The target is a bacterial SH3b domain-containing protein.

Target sequence: MKKQIYTLFFLIFFVSCNATAETFLSLKKNKVNVRYGPSFDSDVKYVYKKINLPLKQIDKKENFRRIIDMKNNSGWIHVSQLKNNNSVISTDLKILFKKPSSFAKPIAQLKKGRLLIVKECKKKWCSVETGKFTGWVDKENLWGISK

Starting minibinder sequence: MSSEEEKEKEQEEAFKVFMKLLKKQPNYEKKLKEMESIFEEGDSIAFLFLKWDVIDGASEETKDFLHSRIKSPEEMFDSFKKNFKKYLEEQ

Predicted complex (target, then binder):
Amino acid sequence: MKKQIYTLFFLIFFVSCNATAETFLSLKKNKVNVRYGPSFDSDVKYVYKKINLPLKQIDKKENFRRIIDMKNNSGWIHVSQLKNNNSVISTDLKILFKKPSSFAKPIAQLKKGRLLIVKECKKKWCSVETGKFTGWVDKENLWGISK
Amino acid sequence: MSSEEEKEKEQEEAFKVFMKLLKKQPNYEKKLKEMESIFEEGDSIAFLFLKWDVIDGASEETKDFLHSRIKSPEEMFDSFKKNFKKYLEEQ
């Protein structure tokens, strides 16, 4: 019994490590330079002004990460300006529920493109905070969820 | 009685309970017109919000009954749409 439990947990751990091809990060600051190359000597391409914005990591070199956003803008950001992903963006209309169930009381409709701060995820549901609302959304149609 | 006939009967009972709650609402006529428009447009999300406007003040036992024999919100929407059509035809 204990051996089978540990073996299953060990296999799940290995699958997670091998399946992390898609990695998301979040902006740590509310003003973040995005550069053409992985160096402070590379020119600034544009500037993000949205703390917590989720970004997909597509490359790395030393202390720089190459990222792509939901609108397909890309460039290099220094790791001091990044943190572990804490957010998602809705890619379609979402319903915010009081409990993690589609039969629960709905709190609000969330329009496409809304940034949601993720508090935790359980199976098909994530607890999120947006504006003054806190509740549950299903994982469907969210950009920033690791696959 | 077959399981499909029993399911349909249970869904008709849930609809009747819902209609009793709707009729007690202070803006019943407005909500009835709103519900008619929701079903005509197929707006299951609008129905979800209207349903909770109607049932929020009901007992937990009543809420549990309304949801007990339905597998999904989409199934509930389809069932209530069908029964509401019957209701209108009988008026």

All structures and binding outcomes described here are computed predictions, and none has been measured.

## Design 1: W52M

If we introduce W52M into the starting binder, our first parent sequence, we see much looser predicted binding. W52, in binder helix 3, lies against the target loop residues A104, K105 and P106. With methionine there, the model cannot place the binder reliably, which suggests that a slim, flexible chain is a poor substitute for the broad indole ring. W52 stays.

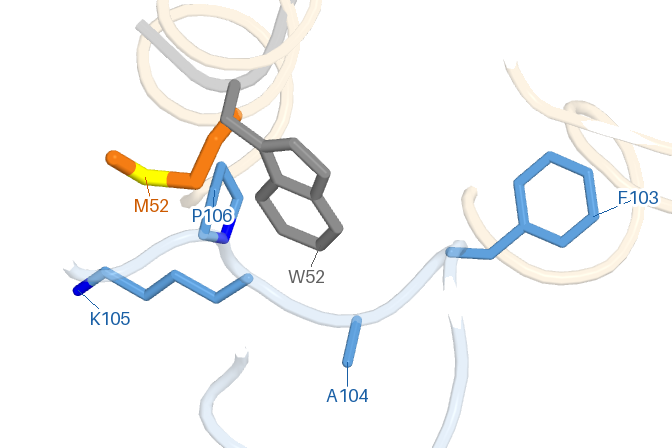
W52M, with the old side chain in gray, the new one in orange, and target F103, A104, K105 and P106 in blue. Dashes in these pictures mark polar contacts in a single prediction; the discussion ignores those that don't recur across predictions.

## Design 2: D56W

By the model's reckoning, the D56W variant is a weaker binder than the parent sequence. D56, in binder helix 3, rests against target K105 and forms a salt bridge with it. Tryptophan is uncharged and finds no lasting contact with the target, so the lost charge pair is the likely cost. The edit is dropped.

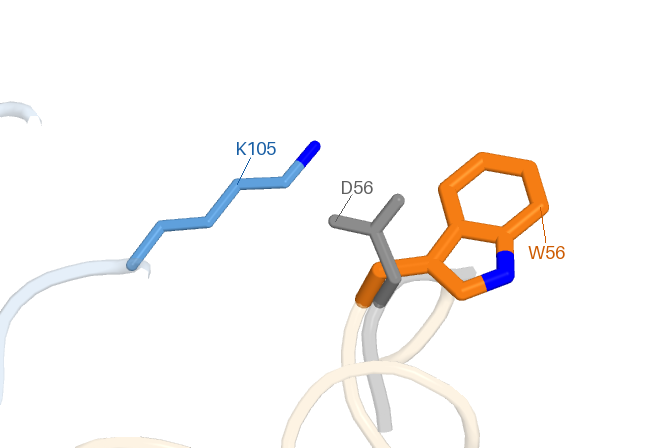
D56W beside target K105.

## Design 3: F49R

Variant F49R is predicted to be strongly affinity-lowering. F49, in binder helix 3, covers target P106 and the strand residues A108 and Q109, whereas the arginine variant yields no trustworthy complex. A charged, flexible side chain probably suits this patch much less than a flat, nonpolar ring. F49 is retained.

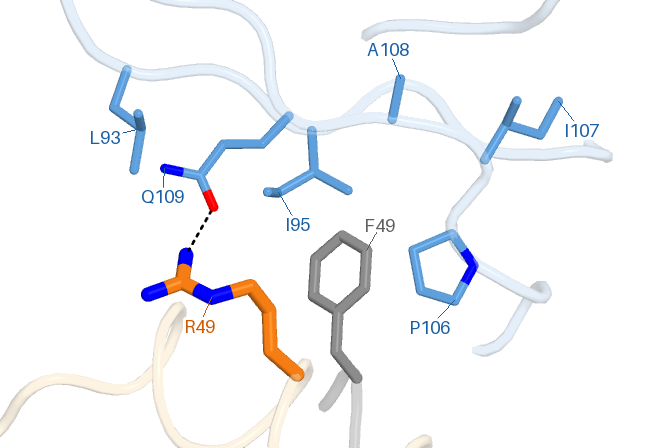
F49R with target L93, I95 and P106 through Q109.

## Design 4: K71I

When it comes to K71I, computed binding stays about where it was. This binder loop position only grazes target F103, as either lysine or isoleucine, so the more hydrophobic side chain appears to gain nothing. The parent sequence keeps K71.

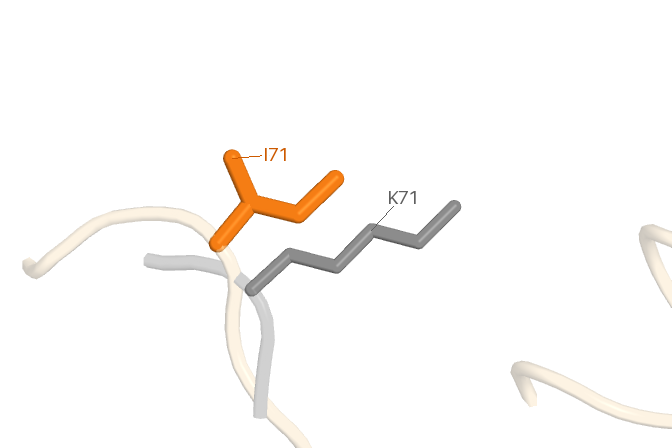
K71I, with no target residue close enough to be drawn.

## Design 5: E13K

Once E13K is introduced, the modelled interaction with the target strengthens. Position 13 is in binder helix 1, and neither glutamate nor lysine holds a contact with the target, so contacts do not explain the gain. The charge reversal might act through the binder's own fold or its overall electrostatics. E13K is carried forward.

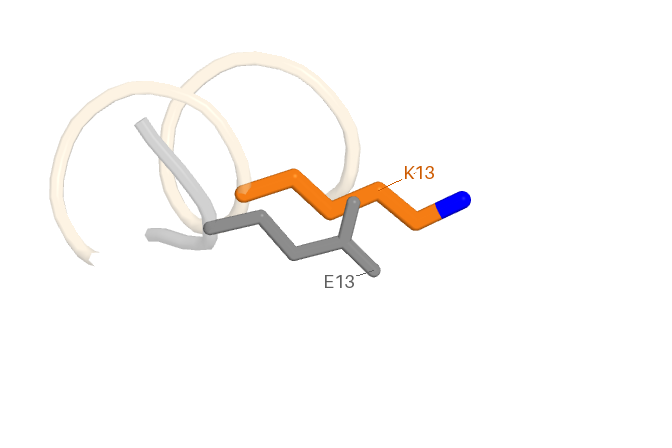
E13K, with no target residue within drawing range.

## Design 6: M35F

If we add M35F, we see tighter predicted binding. Neither the old nor the new residue, in binder helix 2, engages the target consistently. The larger, stiffer phenylalanine may improve packing among the binder's helices, though that is conjecture. The parent sequence now carries E13K/M35F.

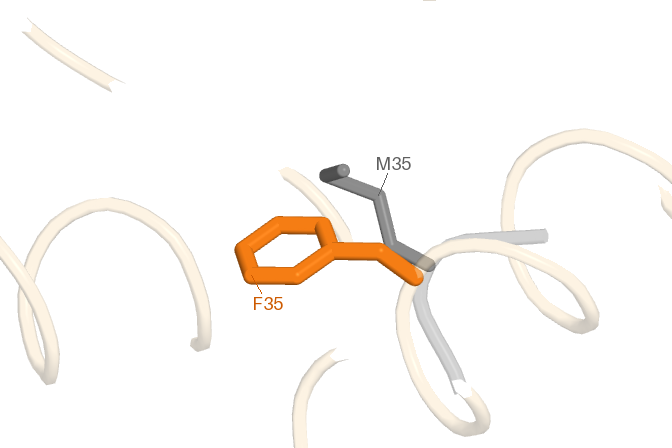
M35F, with no target residue near enough to show.

## Design 7: L66I

The model rates the L66I variant about as good a binder as the parent sequence. The edit exchanges two nonpolar side chains of equal size in binder helix 4, and neither has a stable contact with the target. L66 stays.

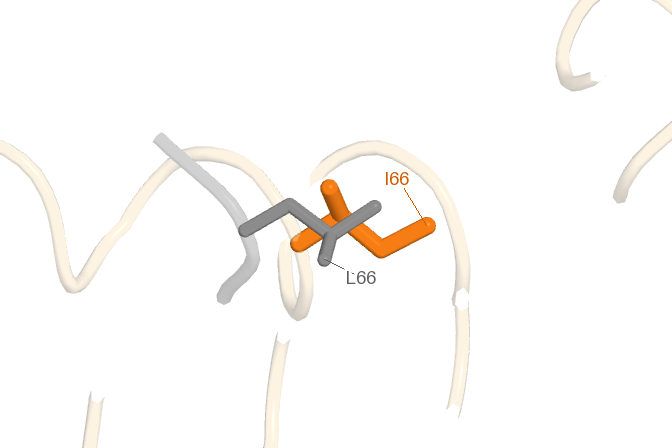
L66I, with no target residue in the immediate vicinity.

## Design 8: W52L

Variant W52L is predicted to lower affinity sharply. In the current parent sequence, W52 lies along target A104, K105 and P106 and also donates a hydrogen bond to the backbone of A104. With leucine, no dependable binding arrangement emerges. Leucine is nonpolar but smaller and has no side-chain donor, so hydrophobicity alone seems insufficient. The edit is set aside.

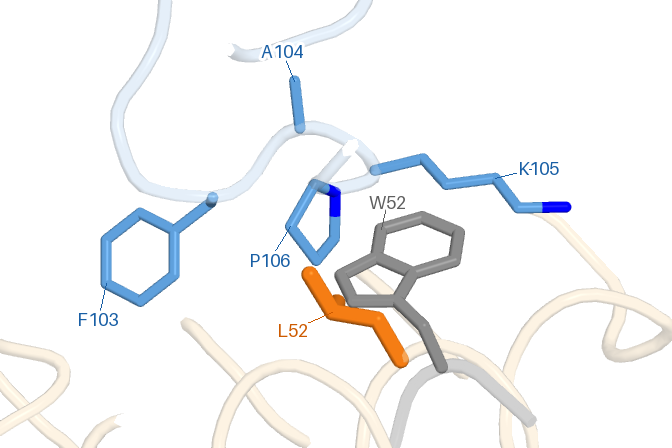
W52L against target F103, A104, K105 and P106.

## Design 9: L48F

With L48F, computed binding gets much worse. L48, in binder helix 3, fits against target F97 and P106. Phenylalanine loses F97 and only brushes P106, and the hydrogen bond from binder W52 to target A104 also disappears. The ring may be too bulky or rigid for this space, unsettling how the helix sits. L48 is kept.

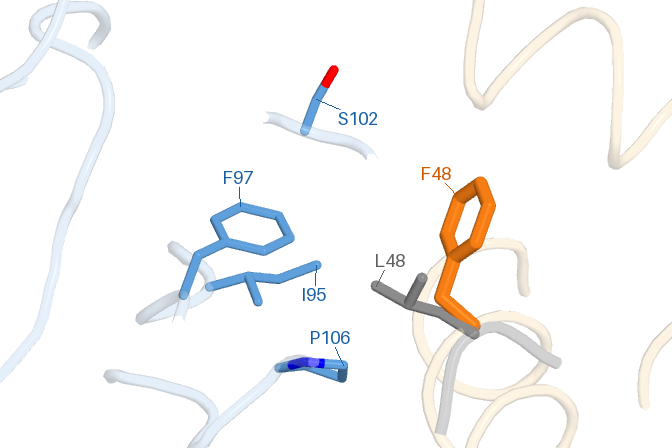
L48F among target I95, F97, S102 and P106.

## Design 10: F49I

Once F49I is introduced, the predicted interaction weakens greatly. Binder F49 spans target P106, A108 and Q109, but the isoleucine variant cannot be positioned on the target with any certainty. Its shorter, beta-branched side chain plausibly fails to cover the same surface, despite being nonpolar. The parent sequence is unchanged.

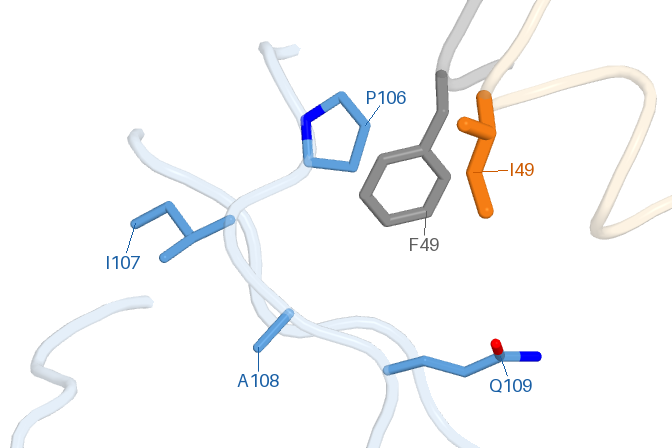
F49I facing target P106, I107, A108 and Q109.

## Design 11: D56T

Introducing D56T gives looser binding in the model. Binder D56 pairs with target K105, while threonine makes only glancing contact and cannot form the salt bridge. A small polar residue and a large aromatic one have now both fallen short, pointing to the negative charge as the useful feature. D56 remains.

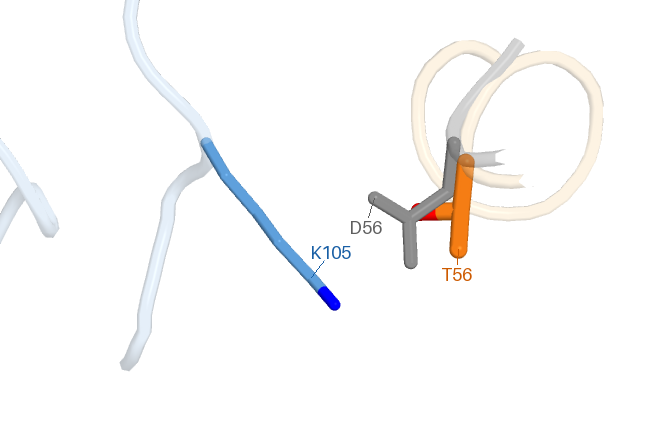
D56T next to target K105.

## Design 12: W52D

By the model's estimate, the W52D variant is a far weaker binder than the parent sequence. The edit removes the ring that covers target A104, K105 and P106, along with its hydrogen bond donor, and no reliable complex is found. A negative charge near target K105 apparently cannot make up for that surface. The edit is discarded.

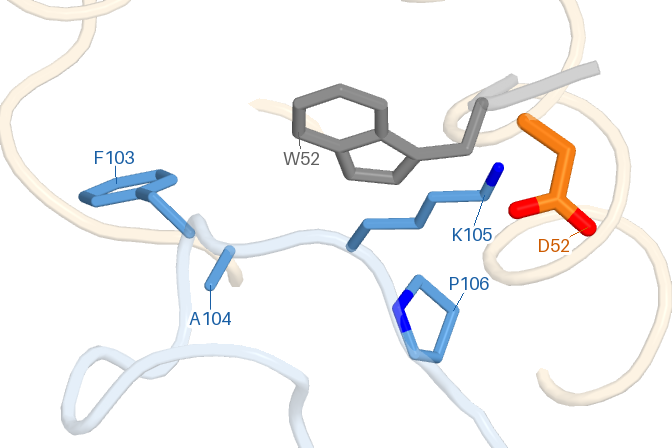
W52D laid onto the earlier design's pose, with target F103, A104, K105 and P106.

## Design 13: I45N

Variant I45N is predicted to be roughly affinity-preserving. In binder helix 3, I45 touches target Q109, whereas asparagine meets target I95, which binder F49 now reaches as well. The exchanged contacts may offset each other, and the position does not seem to require a nonpolar residue. I45 stays in the parent sequence.

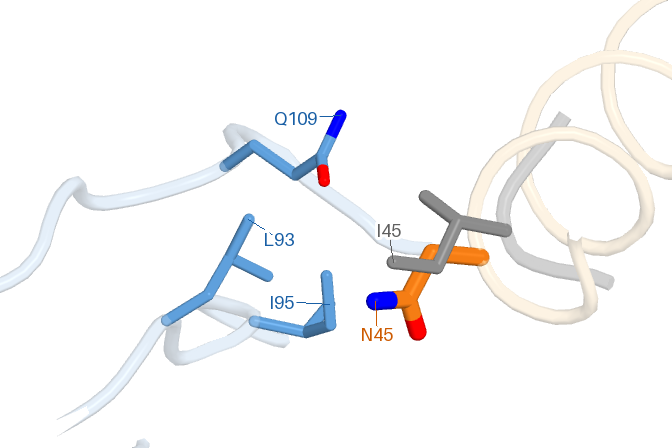
I45N near target L93, I95 and Q109.

## Design 14: K30E

As for K30E, modelled binding holds about level. Position 30, in binder helix 2, has no persistent target contact with either charge. The hydrogen bond from binder W52 to target A104 is lost without an evident penalty, suggesting that the tryptophan matters mainly for its packing. The edit is not adopted.

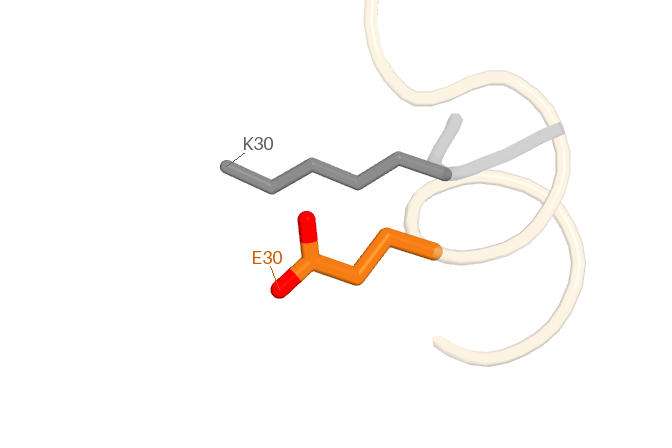
K30E, with no target residue close enough to appear.

## Design 15: W52E

Once W52E is in place, the computed interaction weakens severely. The tryptophan's contacts with target A104, K105 and P106 give way to an uncertain placement of the whole binder. Glutamate reaches farther than aspartate, but like every replacement tried here it lacks a broad aromatic face, the likeliest shared cause. W52 is retained.

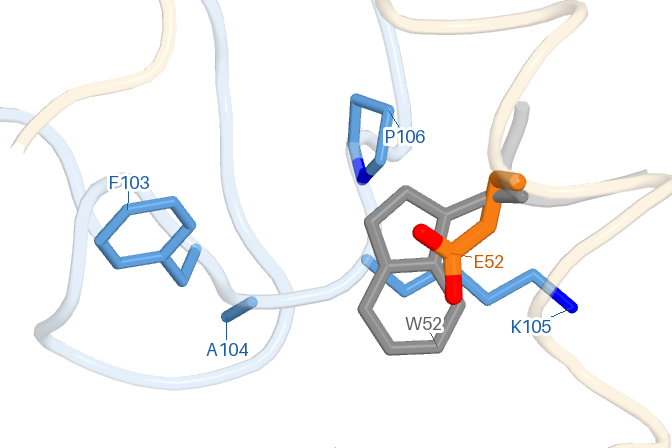
W52E alongside target F103, A104, K105 and P106.

## Design 16: I70F

If we introduce I70F, we see tighter predicted binding. I70, in a binder loop, sits against target F103, yet the phenylalanine that replaces it only skims that residue. Direct contact therefore does not account for the gain, and the ring may instead support the binder's local structure. The parent sequence becomes E13K/M35F/I70F.

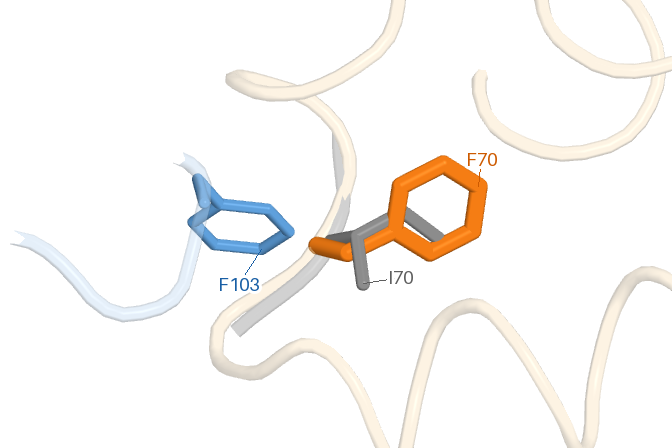
I70F beside target F103.

## Design 17: F49L

The model judges the F49L variant a weaker binder than the parent sequence. Leucine keeps target P106 and Q109 but loses A108. Nearby, binder L48 trades target P106 for I95, and binder I45 lets go of target Q109. The penalty is milder than with arginine or isoleucine, perhaps because leucine better mimics part of the ring. F49 stays.

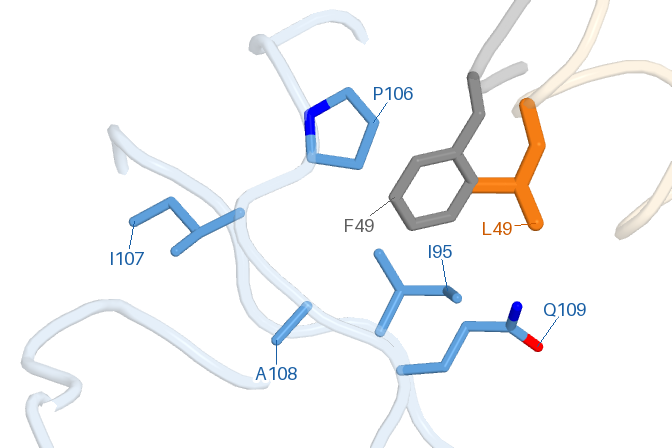
F49L with target I95, P106, I107, A108 and Q109.

## Design 18: H67L

Variant H67L comes out as about neutral for predicted affinity. Histidine and leucine both lean on target F103 from binder helix 4. Binder L48 and F49 gain contact with target I95, while binder W52 loses its hydrogen bond to target A104, with no clear net effect. The parent sequence keeps H67.

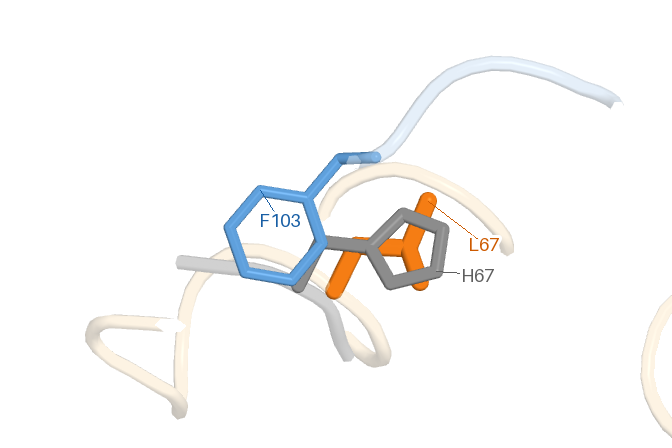
H67L against target F103.

## Design 19: K30E

When K30E is made in the parent sequence that now includes I70F, predicted binding again stays about where it was. Neither lysine nor glutamate settles against the target, and this time no contact is lost elsewhere. The edit is not carried forward.

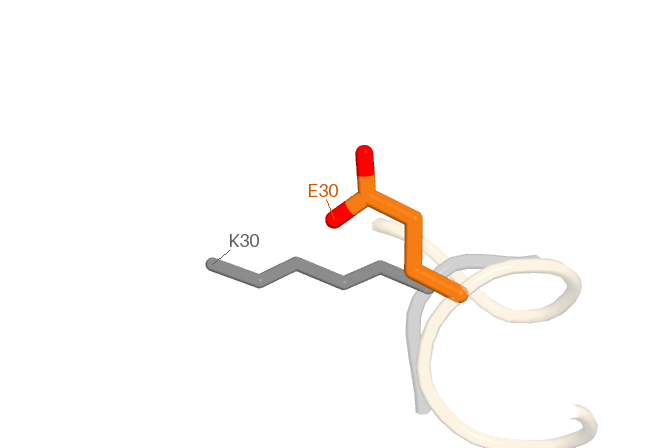
K30E, with no target residue near enough to draw.

## The resulting sequence

The best design of the series carries E13K/M35F/I70F. It is predicted to bind far better than the starting binder, and its interface is modelled with confidence.

Final sequence: MSSEEEKEKEQEKAFKVFMKLLKKQPNYEKKLKEFESIFEEGDSIAFLFLKWDVIDGASEETKDFLHSRFKSPEEMFDSFKKNFKKYLEEQ

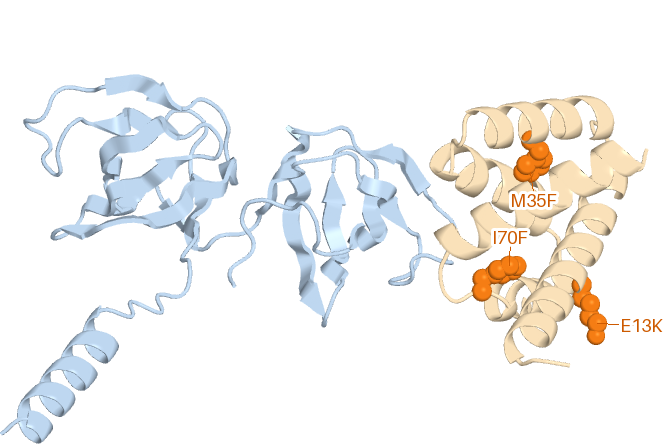
The whole final complex, with the target in pale blue, the binder in pale orange, and the side chains from E13K/M35F/I70F as orange spheres.

## What this target wants from a binder

The predictions favor a helix laid across the target's A104 to P106 loop and the neighboring strands, with binder positions 48, 49, 52 and 56 carrying the interface. They prefer leucine at 48 against target F97 and P106, phenylalanine at 49 over target P106, A108 and Q109, and tryptophan at 52 along the loop. At 56 they favor aspartate, whose negative charge complements target K105.

Other contacts are more forgiving. Binder position 45 accepts asparagine, and position 67 meets target F103 about as well with leucine as with histidine. Binder P73 touches target S102 and F103, but its importance is untested. The predicted gains come from binder K13, F35 and F70, which have little or no target contact, so positions outside the main contact patch deserve attention.

The edits to avoid, according to the predictions, are those that replace the aromatic rings at binder 49 or 52 with aliphatic or charged side chains, enlarge L48 to phenylalanine, or remove the negative charge at 56.